# Editing a Nanobody Against YpdF, Trial by Trial

The target is aminopeptidase YpdF from Gammaproteobacteria, possibly a single domain of it; the binder is a nanobody.

Target sequence: MTLLASLRDWLTEQQLDAMVLSSRQNKQPHLGISTGSGYVVISHESAHILLDSRYYADVEARTQGYQLHLLDATGDAANLLI

Starting binder sequence: QVQLVESGGGLVQAGDSLRLSCAASGRTNNIFSMGWFRQAPGKERERVASILLFDGTTDYADSVKGRFTISRDNAKRTLYLQMNTLKPEDTAVYYCAAQSLSGRRYWGQGTQVTVSS

Co-folded model of the target and the binder:
């Protein structure tokens, strides 16, 4: 069972739509690096990585199956509109 | 802080439609998910529908699939729930919810939907 499949089973067990991973330890398996900044968001149907410009290109080059979003200096993602 | 205000509830007959609105205000730029929950008297709150703001992916409870549609208007900062073919079982207080990247969840005050047979 893949890491995402295991996390999605857990979402089902907890009756949650999505989870946010913010700790270095929880993010590292998804990012391939250890960083205190940024987020990983996992839903039943999608997976997202949010990183500032320092790490974005490196992580983008090494990951597959995630949609990447660039965080600005305030921690906002340009494409998280409401 | 994020504030959510629901509107559009009311008393309708089975088979009718209603559209609920949820106006969001405050610091909304870190909200990644919004949704509708409902709670009938004596029952636990249940998820009705959700939308991920990243890509618009929606998910629905089985009991409402095909009858309810969640949507948003980003310019108005408003989330909608179109409820068609209403049944008495849909009677509940409906709550708008939003979840931030920091893990905090925000709730509206709720709007009552009552469906008479």
């Amino acid at each position: 069972m893949t890491l995402l499949a295991s996390l999605r089973d857990w979402l089902t067990e907890q009756q949650l739509d999505a989870m946010v991973l913010s700790s270095r330890q929880n993010k590292q398996p998804h990012l391939g690096i250890s960083t205190g900044s940024g987020y990983v968001v996992i839903s039943h149907e999608s997976a997202h990585i949010l990183l500032d410009s320092r790490y974005y290109a490196d992580v983008e080059a090494r990951t597959q199956g995630y949609q990447l979003h660039l965080l600005d200096a305030t921690g906002d993602a340009a494409n998280l509109l409401i | 802080q994020v504030q959510l205000v629901e509107s559009g509830g009311g008393l309708v007959q089975a088979g009718d439609s209603l559209r609920l609105s949820c106006a969001a205000s405050g610091r909304t730029n870190n909200i990644f998910s919004m949704g509708w929950f409902r709670q009938a008297p004596g029952k636990e709150r249940e998820r009705v529908a959700s939308i991920l703001l990243f890509d618009g992916t929606t998910d629905y409870a089985d009991s409402v699939k095909g009858r309810f549609t969640i949507s948003r208007d980003n310019a108005k900062r408003t989330l909608y729930l179109q409820m068609n073919t209403l049944k008495p079982e849909d009677t509940a207080v409906y709550y708008c919810a939003a979840q931030s990247l920091s893990g905090r969840r925000y709730w509206g005050q709720g709007t009552q939907v009552t469906v008479s047979s």

Residues are numbered sequentially along each chain as shown. Nothing here has been measured in a lab: the structures are computed, and each edit's effect is called from how a structure prediction model scores the interface.

## Trial 1: T57D

Would swapping the starting binder, our first working design, for its T57D variant improve the predicted hit? T57 sits in CDR2, where its small side chain rests against the target's E45.

No, it is predicted to be a lateral change, and the working design stays as it was. The model does not place D57 reliably, so there are no new contacts to read. An acid near E45 might be expected to repel it, but no such cost shows here.

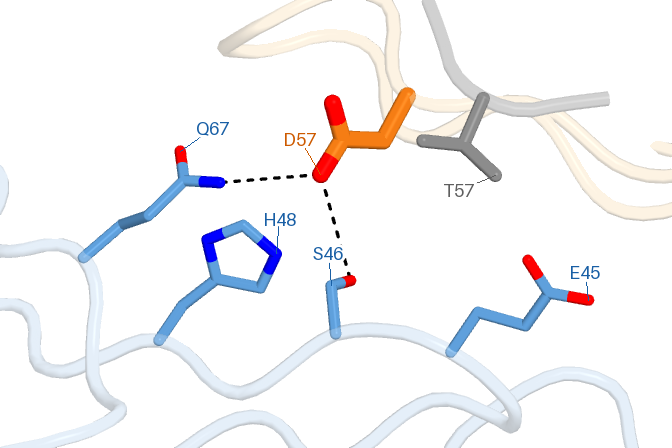
Close-up of T57D, with the old side chain gray, the new one orange, and target residues E45, S46, H48 and Q67 blue. Here and below, any dashes link polar atoms that lie close in one sampled model; the text follows the consensus of the predictions, so the two can differ.

## Trial 2: D55P

Which direction does predicted binding move with D55P? D55, also in CDR2, makes only light contact with the target's S46, H48 and Q67.

Downward, by the model's reckoning, so D55 stays. P55 has no dependable placement. Since D55 has little contact to lose, the likelier problem is proline itself, whose rigid ring limits the shapes a loop can take.

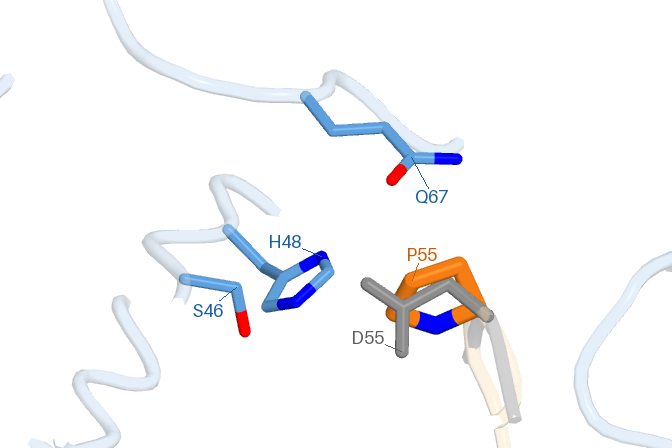
Close-up of D55P, the variant laid onto the earlier design's pose, with target residues S46, H48 and Q67.

## Trial 3: N29Y/I31W/L101I

Rate N29Y/I31W/L101I: helps, hurts, or neutral? In CDR1, N29 hydrogen-bonds to the target's D76 and packs against it, while I31 brushes L80. In CDR3, L101 packs on Y39.

Hurts, according to the prediction, and none of the three edits is kept. The model gives no trustworthy position for any of the new side chains. Losing N29's polar contact with D76 may contribute, but the edits came together and the blame cannot be divided.

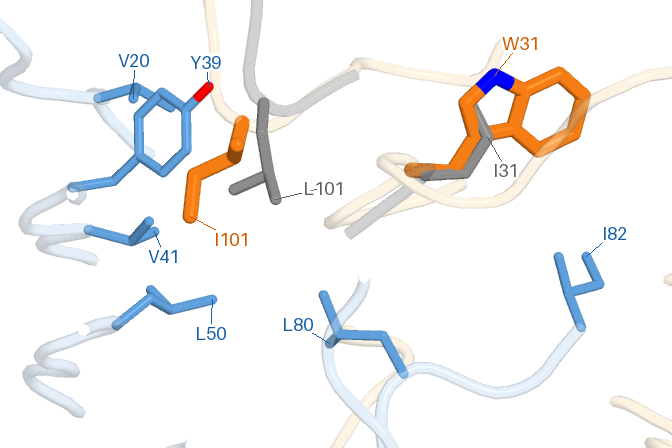
Close-up of L101I and I31W, the variant laid onto the earlier design's pose, with target residues V20, Y39, V41, L50, L80 and I82.

## Trial 4: L53N

Would the L53N variant be a better predicted hit than the working design? L53 is a CDR2 leucine that lightly touches the target's N79, L80, L81 and I82.

No, the model sees a sideways step, and L53 remains. N53 holds no lasting contact with the target. The leucine's grip is already loose, which probably explains why giving it up costs so little.

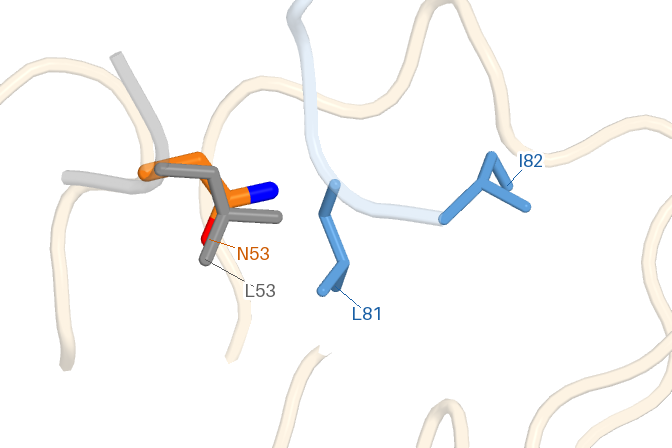
Close-up of L53N, with target residues L81 and I82.

## Trial 5: T57R

Which way does T57R push predicted binding? This is the CDR2 position from trial 1, with T57 still packed against the target's E45.

Nowhere; it is expected to stay flat, and T57 is retained. Arginine's positive charge could in principle pair with E45, but R57 is not placed with confidence, so the model offers no evidence that such a pair forms.

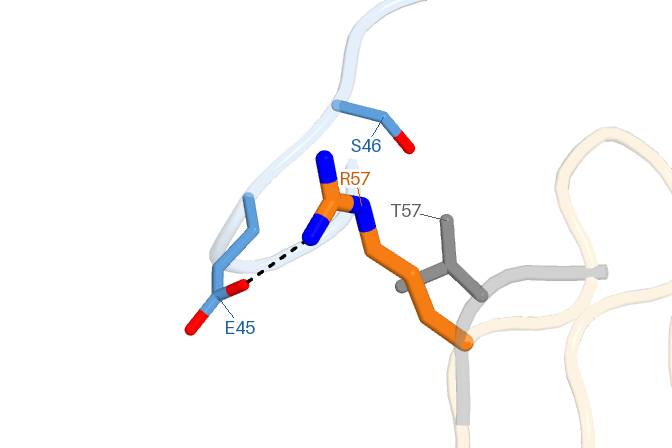
Close-up of T57R, with target residues E45 and S46.

## Trial 6: S50D

Rate S50D: helps, hurts, or neutral? S50 lies in CDR2 and just grazes the target's D17.

Hurts, on the model's ranking, and S50 stays. D50's position is uncertain, but the likely reason is simple: the edit brings a second negative charge close to D17, and like charges repel.

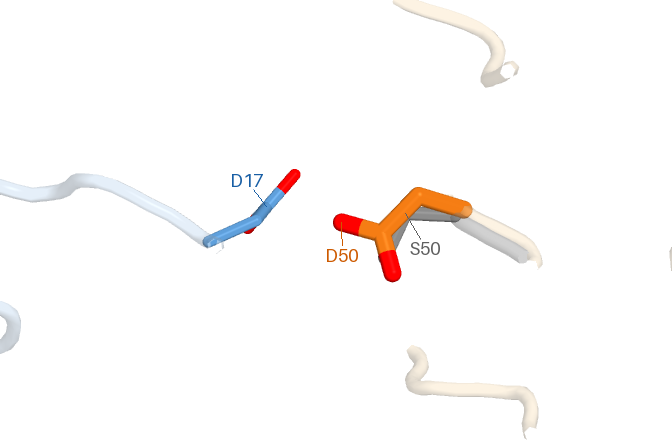
Close-up of S50D, the variant laid onto the earlier design's pose, with target residue D17.

## Trial 7: T57I

Would swapping in T57I give a stronger predicted hit? Once more the residue replaced is T57, packed on the target's E45.

No, the prediction is again a lateral change, and threonine stays. I57 still packs on E45. Elsewhere, the binder's R105 gains a salt bridge with the target's D17, while D59 moves from one unfavorable neighbor, D17, to another, E45. These shifts may roughly cancel.

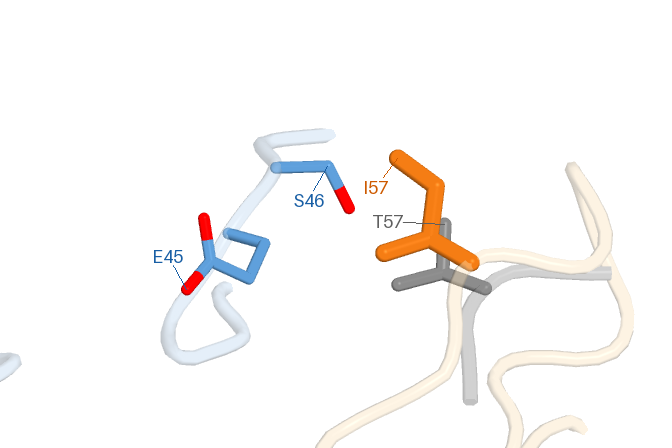
Close-up of T57I, with target residues E45 and S46.

## Trial 8: T28L

Which direction does predicted binding move with T28L? T28, in CDR1, packs on the target's I82.

Upward, the model says, so T28L is carried forward into the working design. L28 itself only skims L81. Around it, S33 gains a hydrogen bond to D17, E44 gains one to Q15, and F37 packs on D17; N29 loses its packing on D76, and D59 is no longer close to D17. A greasy side chain suits the neighborhood of L81 and I82, but its own light contact does not fully explain the gain.

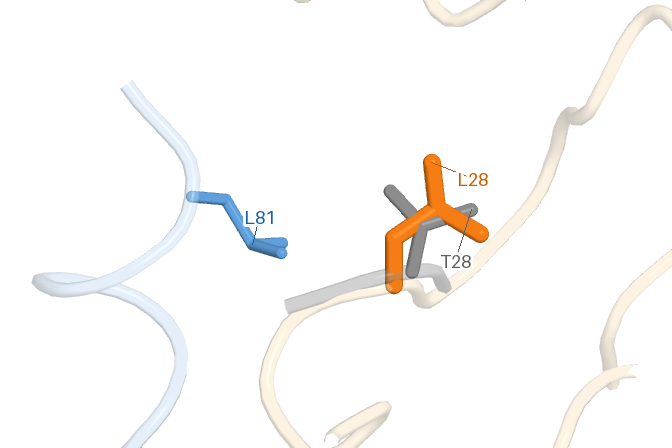
Close-up of T28L, the old binder laid onto the new pose, with target residue L81.

## Trial 9: F32W/L53M/D55N

Rate F32W/L53M/D55N: helps, hurts, or neutral? F32, in CDR1, packs on the target's A18, V20 and V41. In CDR2 of the current working design, L53 packs on L81 and D55 on H69.

Hurts, and by a large predicted margin; all three edits are dropped. None of the new side chains has a reliable placement. Tryptophan may be too bulky for the space F32 fills, though the result belongs to the trio and not to any one member.

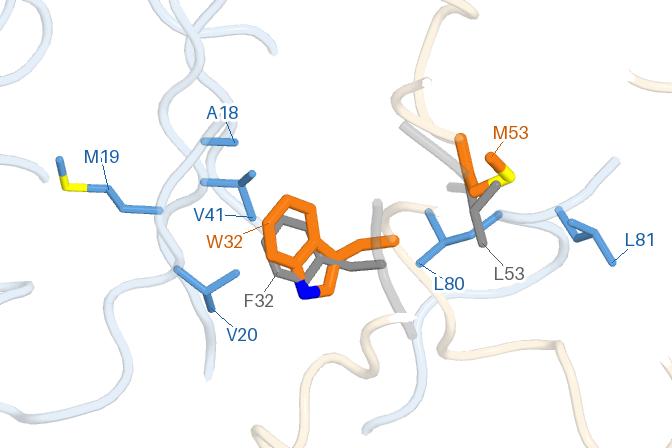
Close-up of F32W and L53M, with target residues A18, M19, V20, V41, L80 and L81.

## Trial 10: T57D

Would T57D, now made on the design carrying L28, improve the predicted hit? In this context T57 lightly touches the target's S46 and H48.

No, this time the model expects a setback, and T57 stays. D57 is not confidently placed. A negative charge in the vicinity of E45 is a plausible cost, yet the same edit was predicted neutral in trial 1, so its effect seems to depend on the surrounding design.

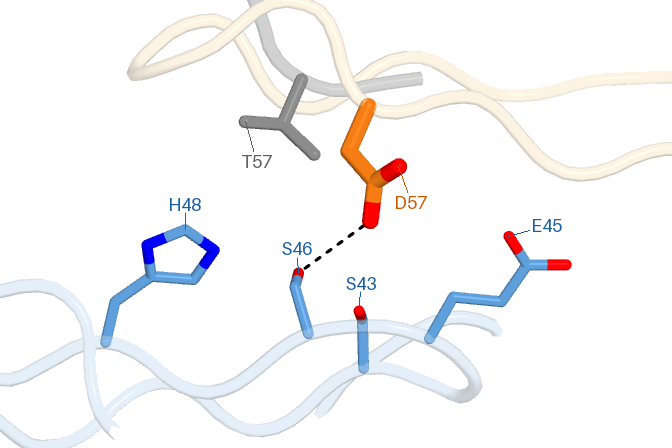
Close-up of T57D, with target residues S43, E45, S46 and H48.

## Trial 11: N30R/S50N/L52I

Which way do N30R, S50N and L52I together move predicted binding? N30, in CDR1, has no lasting contact with the target. In CDR2, S50 packs on D17 and L52 on H48.

Upward, and by a lot in the model's ranking, so all three edits are carried forward. R30 now hydrogen-bonds to Y39, N50 still packs on D17, and I52 packs on both S43 and H48. N29 also hydrogen-bonds to D76, and R47's backbone to Q15, while E44 loses its bond to Q15 and D55 its packing on H69. D59 trades a hydrogen bond to H44's backbone for packing on H44. R30's new reach is an appealing explanation, but nothing here separates it from the other two edits.

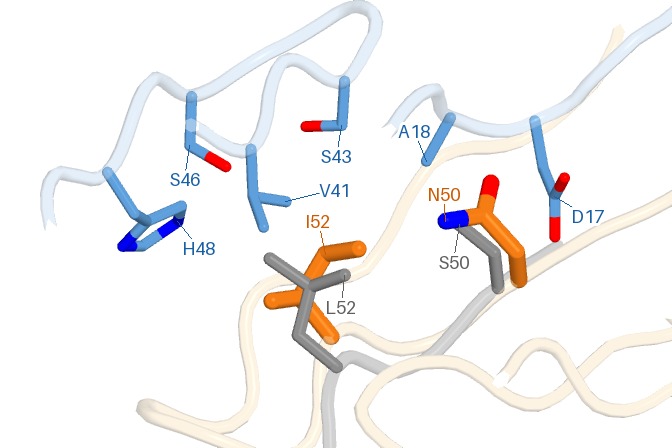
Close-up of L52I and S50N, with target residues D17, A18, V41, S43, S46 and H48.

## Trial 12: F32N/S100L/S102T

Rate F32N/S100L/S102T: helps, hurts, or neutral? F32 packs on the target's A18, V20 and V41. In CDR3, S100 touches V20 lightly and S102 has no steady partner.

Hurts, badly, in the prediction, and the working design is unchanged. The new residues cannot be placed with confidence. Asparagine is small and polar, a poor substitute for an aromatic ring among greasy residues, so F32N is a reasonable suspect, though not an isolated one.

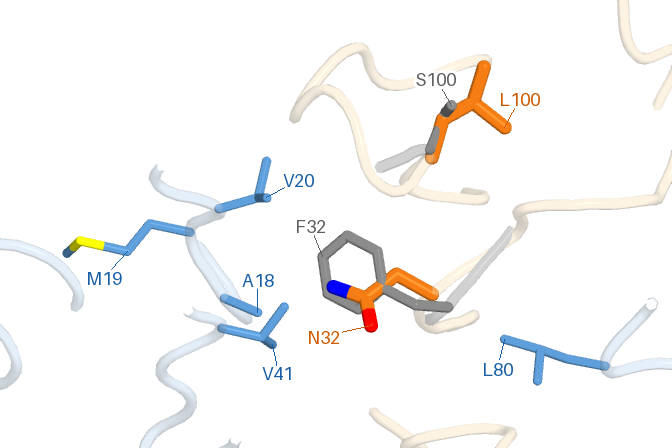
Close-up of F32N and S100L, the variant laid onto the earlier design's pose, with target residues A18, M19, V20, V41 and L80.

## Trial 13: F32E/S33A/T57Y

Would the F32E/S33A/T57Y variant improve the predicted hit? F32 keeps its packing on A18, V20 and V41; its CDR1 neighbor S33 hydrogen-bonds to D17; T57 lightly touches E45 and S46.

No, the model predicts a severe setback, and none of the edits is kept. Again the new side chains lack a dependable position. Putting a charge where F32 meets greasy residues is likely unfavorable, and alanine cannot replace S33's side-chain hydrogen bond, but the shares are unknown.

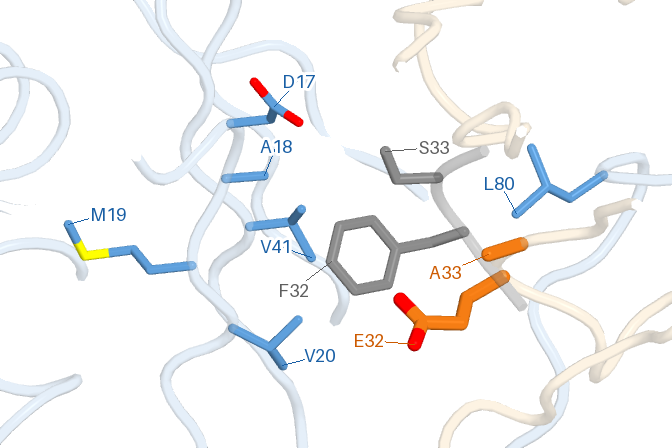
Close-up of F32E and S33A, with target residues D17, A18, M19, V20, V41 and L80.

## Trial 14: F32Y

Which direction does predicted binding move with F32Y? This edit stands alone and is a gentle one, adding a hydroxyl to the ring that packs on A18, V20 and V41.

Downward, the model indicates, and phenylalanine stays. Y32 keeps all three contacts, and Q99 even gains a hydrogen bond to A18's backbone, while L53 loses its packing on L81. The likely cost is a polar group in greasy surroundings.

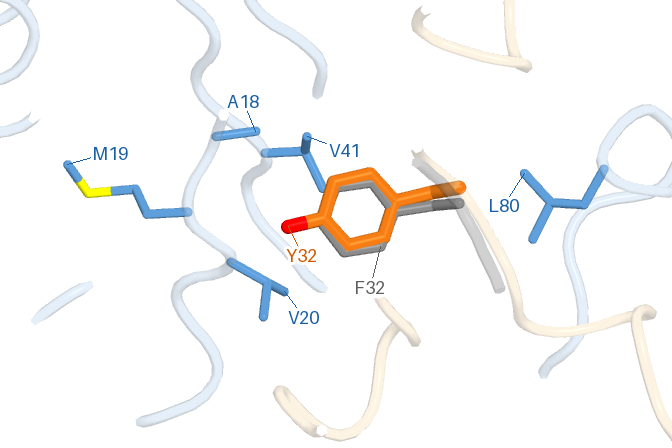
Close-up of F32Y, with target residues A18, M19, V20, V41 and L80.

## Trial 15: F54P

Rate F54P: helps, hurts, or neutral? F54, in CDR2, packs on five target residues: V41, H48, L50, H69 and L80.

Hurts, by prediction, and F54 is kept. P54 reaches only H69 and L80. F32 shifts to pack on H48 and L50 but gives up A18 and V20. Proline is probably too small to cover the surface the ring covered.

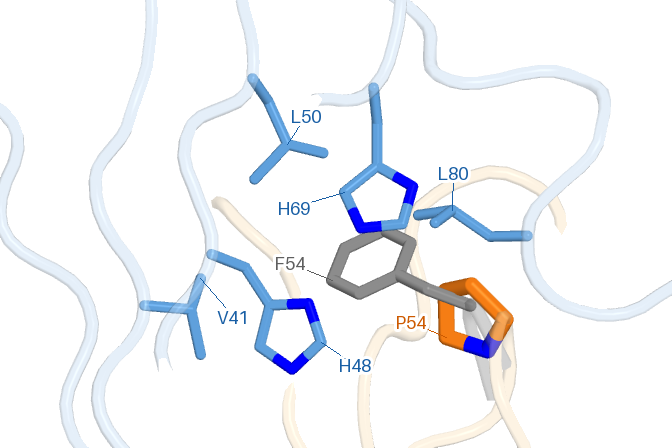
Close-up of F54P, with target residues V41, H48, L50, H69 and L80.

## Trial 16: D55A

Would swapping the working design for its D55A variant improve the predicted hit? D55 makes light contact with the target's H48 and Q67.

Yes, an improvement is predicted, and D55A is carried forward. A55 touches H48, Q67 and H69, all lightly. T57 gains a hydrogen bond to S46, D59 gains one to S43, and F37 packs on L16; in exchange, F32 loses A18, I52 loses H48, and S33 loses its bond to D17. Perhaps a small, uncharged side chain fits more easily here, but such mixed changes do not settle the reason.

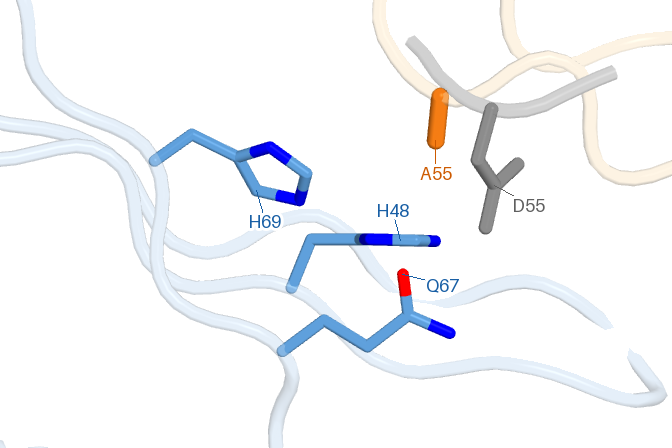
Close-up of D55A, with target residues H48, Q67 and H69.

## Trial 17: R30K/I52F/T58E

Which way do R30K, I52F and T58E together move predicted binding? R30 hydrogen-bonds to Y39 and forms a salt bridge with D76. In CDR2, I52 packs on S43 and T58 lightly touches E45.

Downward, steeply, in the model's view, and all three edits are set aside. K30 keeps the salt bridge and hydrogen-bonds to the backbone of T74 and G75. F52 packs on A18, V41 and S43, so it gains contacts, while E58 has no steady one. F54 loses L80, and T57 loses S46. An added acid near E45 may be part of the trouble, but the trial cannot single it out.

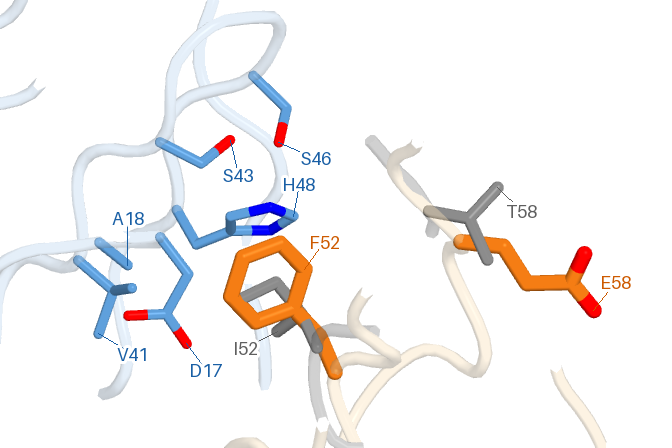
Close-up of I52F and T58E, with target residues D17, A18, V41, S43, S46 and H48.

## Trial 18: R30K

Rate R30K on its own: helps, hurts, or neutral? R30 is the CDR1 arginine that bonds to Y39 and pairs with D76.

Neutral, the model predicts, and arginine stays. K30 loses the bond to Y39 but keeps the salt bridge with D76, and F32, M34 and F54 each pick up a contact. The retained positive charge probably matters more than which residue carries it. The steep predicted loss in trial 17 therefore seems to need I52F, T58E or the combination.

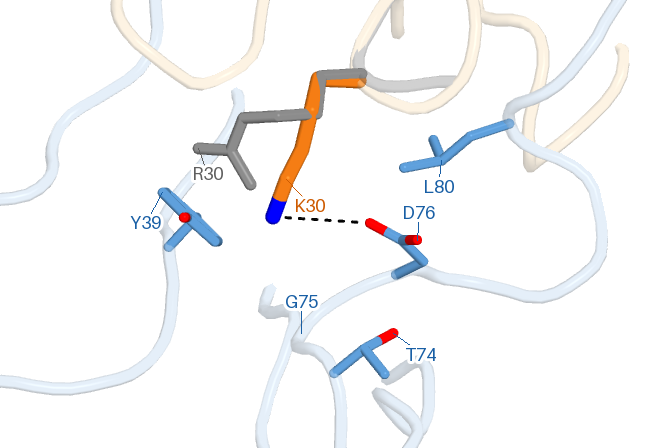
Close-up of R30K, with target residues Y39, T74, G75, D76 and L80.

## What this target wants from a binder

The best design overall is the one from trial 16, which carries T28L, N30R, S50N, L52I and D55A. It is predicted to be far better than the start, with a confidently modelled interface.

Final binder sequence: QVQLVESGGGLVQAGDSLRLSCAASGRLNRIFSMGWFRQAPGKERERVANIILFAGTTDYADSVKGRFTISRDNAKRTLYLQMNTLKPEDTAVYYCAAQSLSGRRYWGQGTQVTVSS

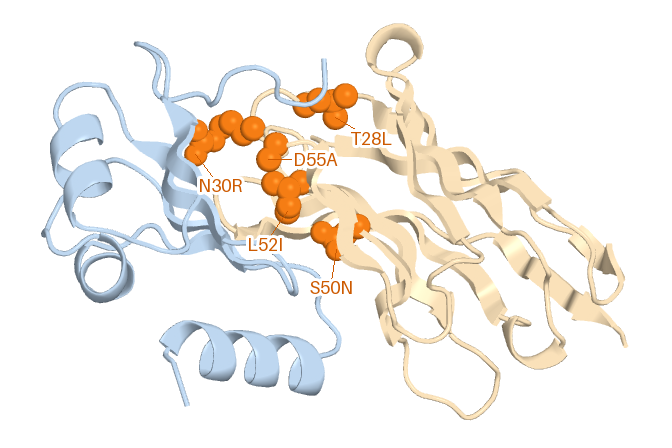
The whole final complex, target pale blue and binder pale orange, with the side chains that differ from the start as orange spheres.

The predictions favor keeping two aromatic anchors. F32 packs on V20 and V41, and F54 covers a patch including V41, L50 and L80. Tyrosine at 32 and proline at 54 each lose ground alone; tryptophan, asparagine and glutamate at 32 appear only in losing groups.

Near the target's acids, charge matters. At position 30, arginine and lysine rank alike, and both pair with D76. R105 and K65 form modelled salt bridges with D17 and E45, though neither was varied. Position 50, facing D17, disfavors aspartate; asparagine belongs to a winning group.

Leucine is favored at 28, near L81 and I82. Alanine is favored at 55, where proline is not. Isoleucine at 52 came with a winning group and phenylalanine with a losing one, so that preference is tentative. Position 53 tolerated asparagine in the starting design. Position 57 tolerated several side chains there too, but aspartate became costly once L28 was present, so threonine is the safer choice.

What to avoid, then, is polar or charged replacements for F32, proline at 54 or 55, and new acids facing D17 or, more tentatively, E45.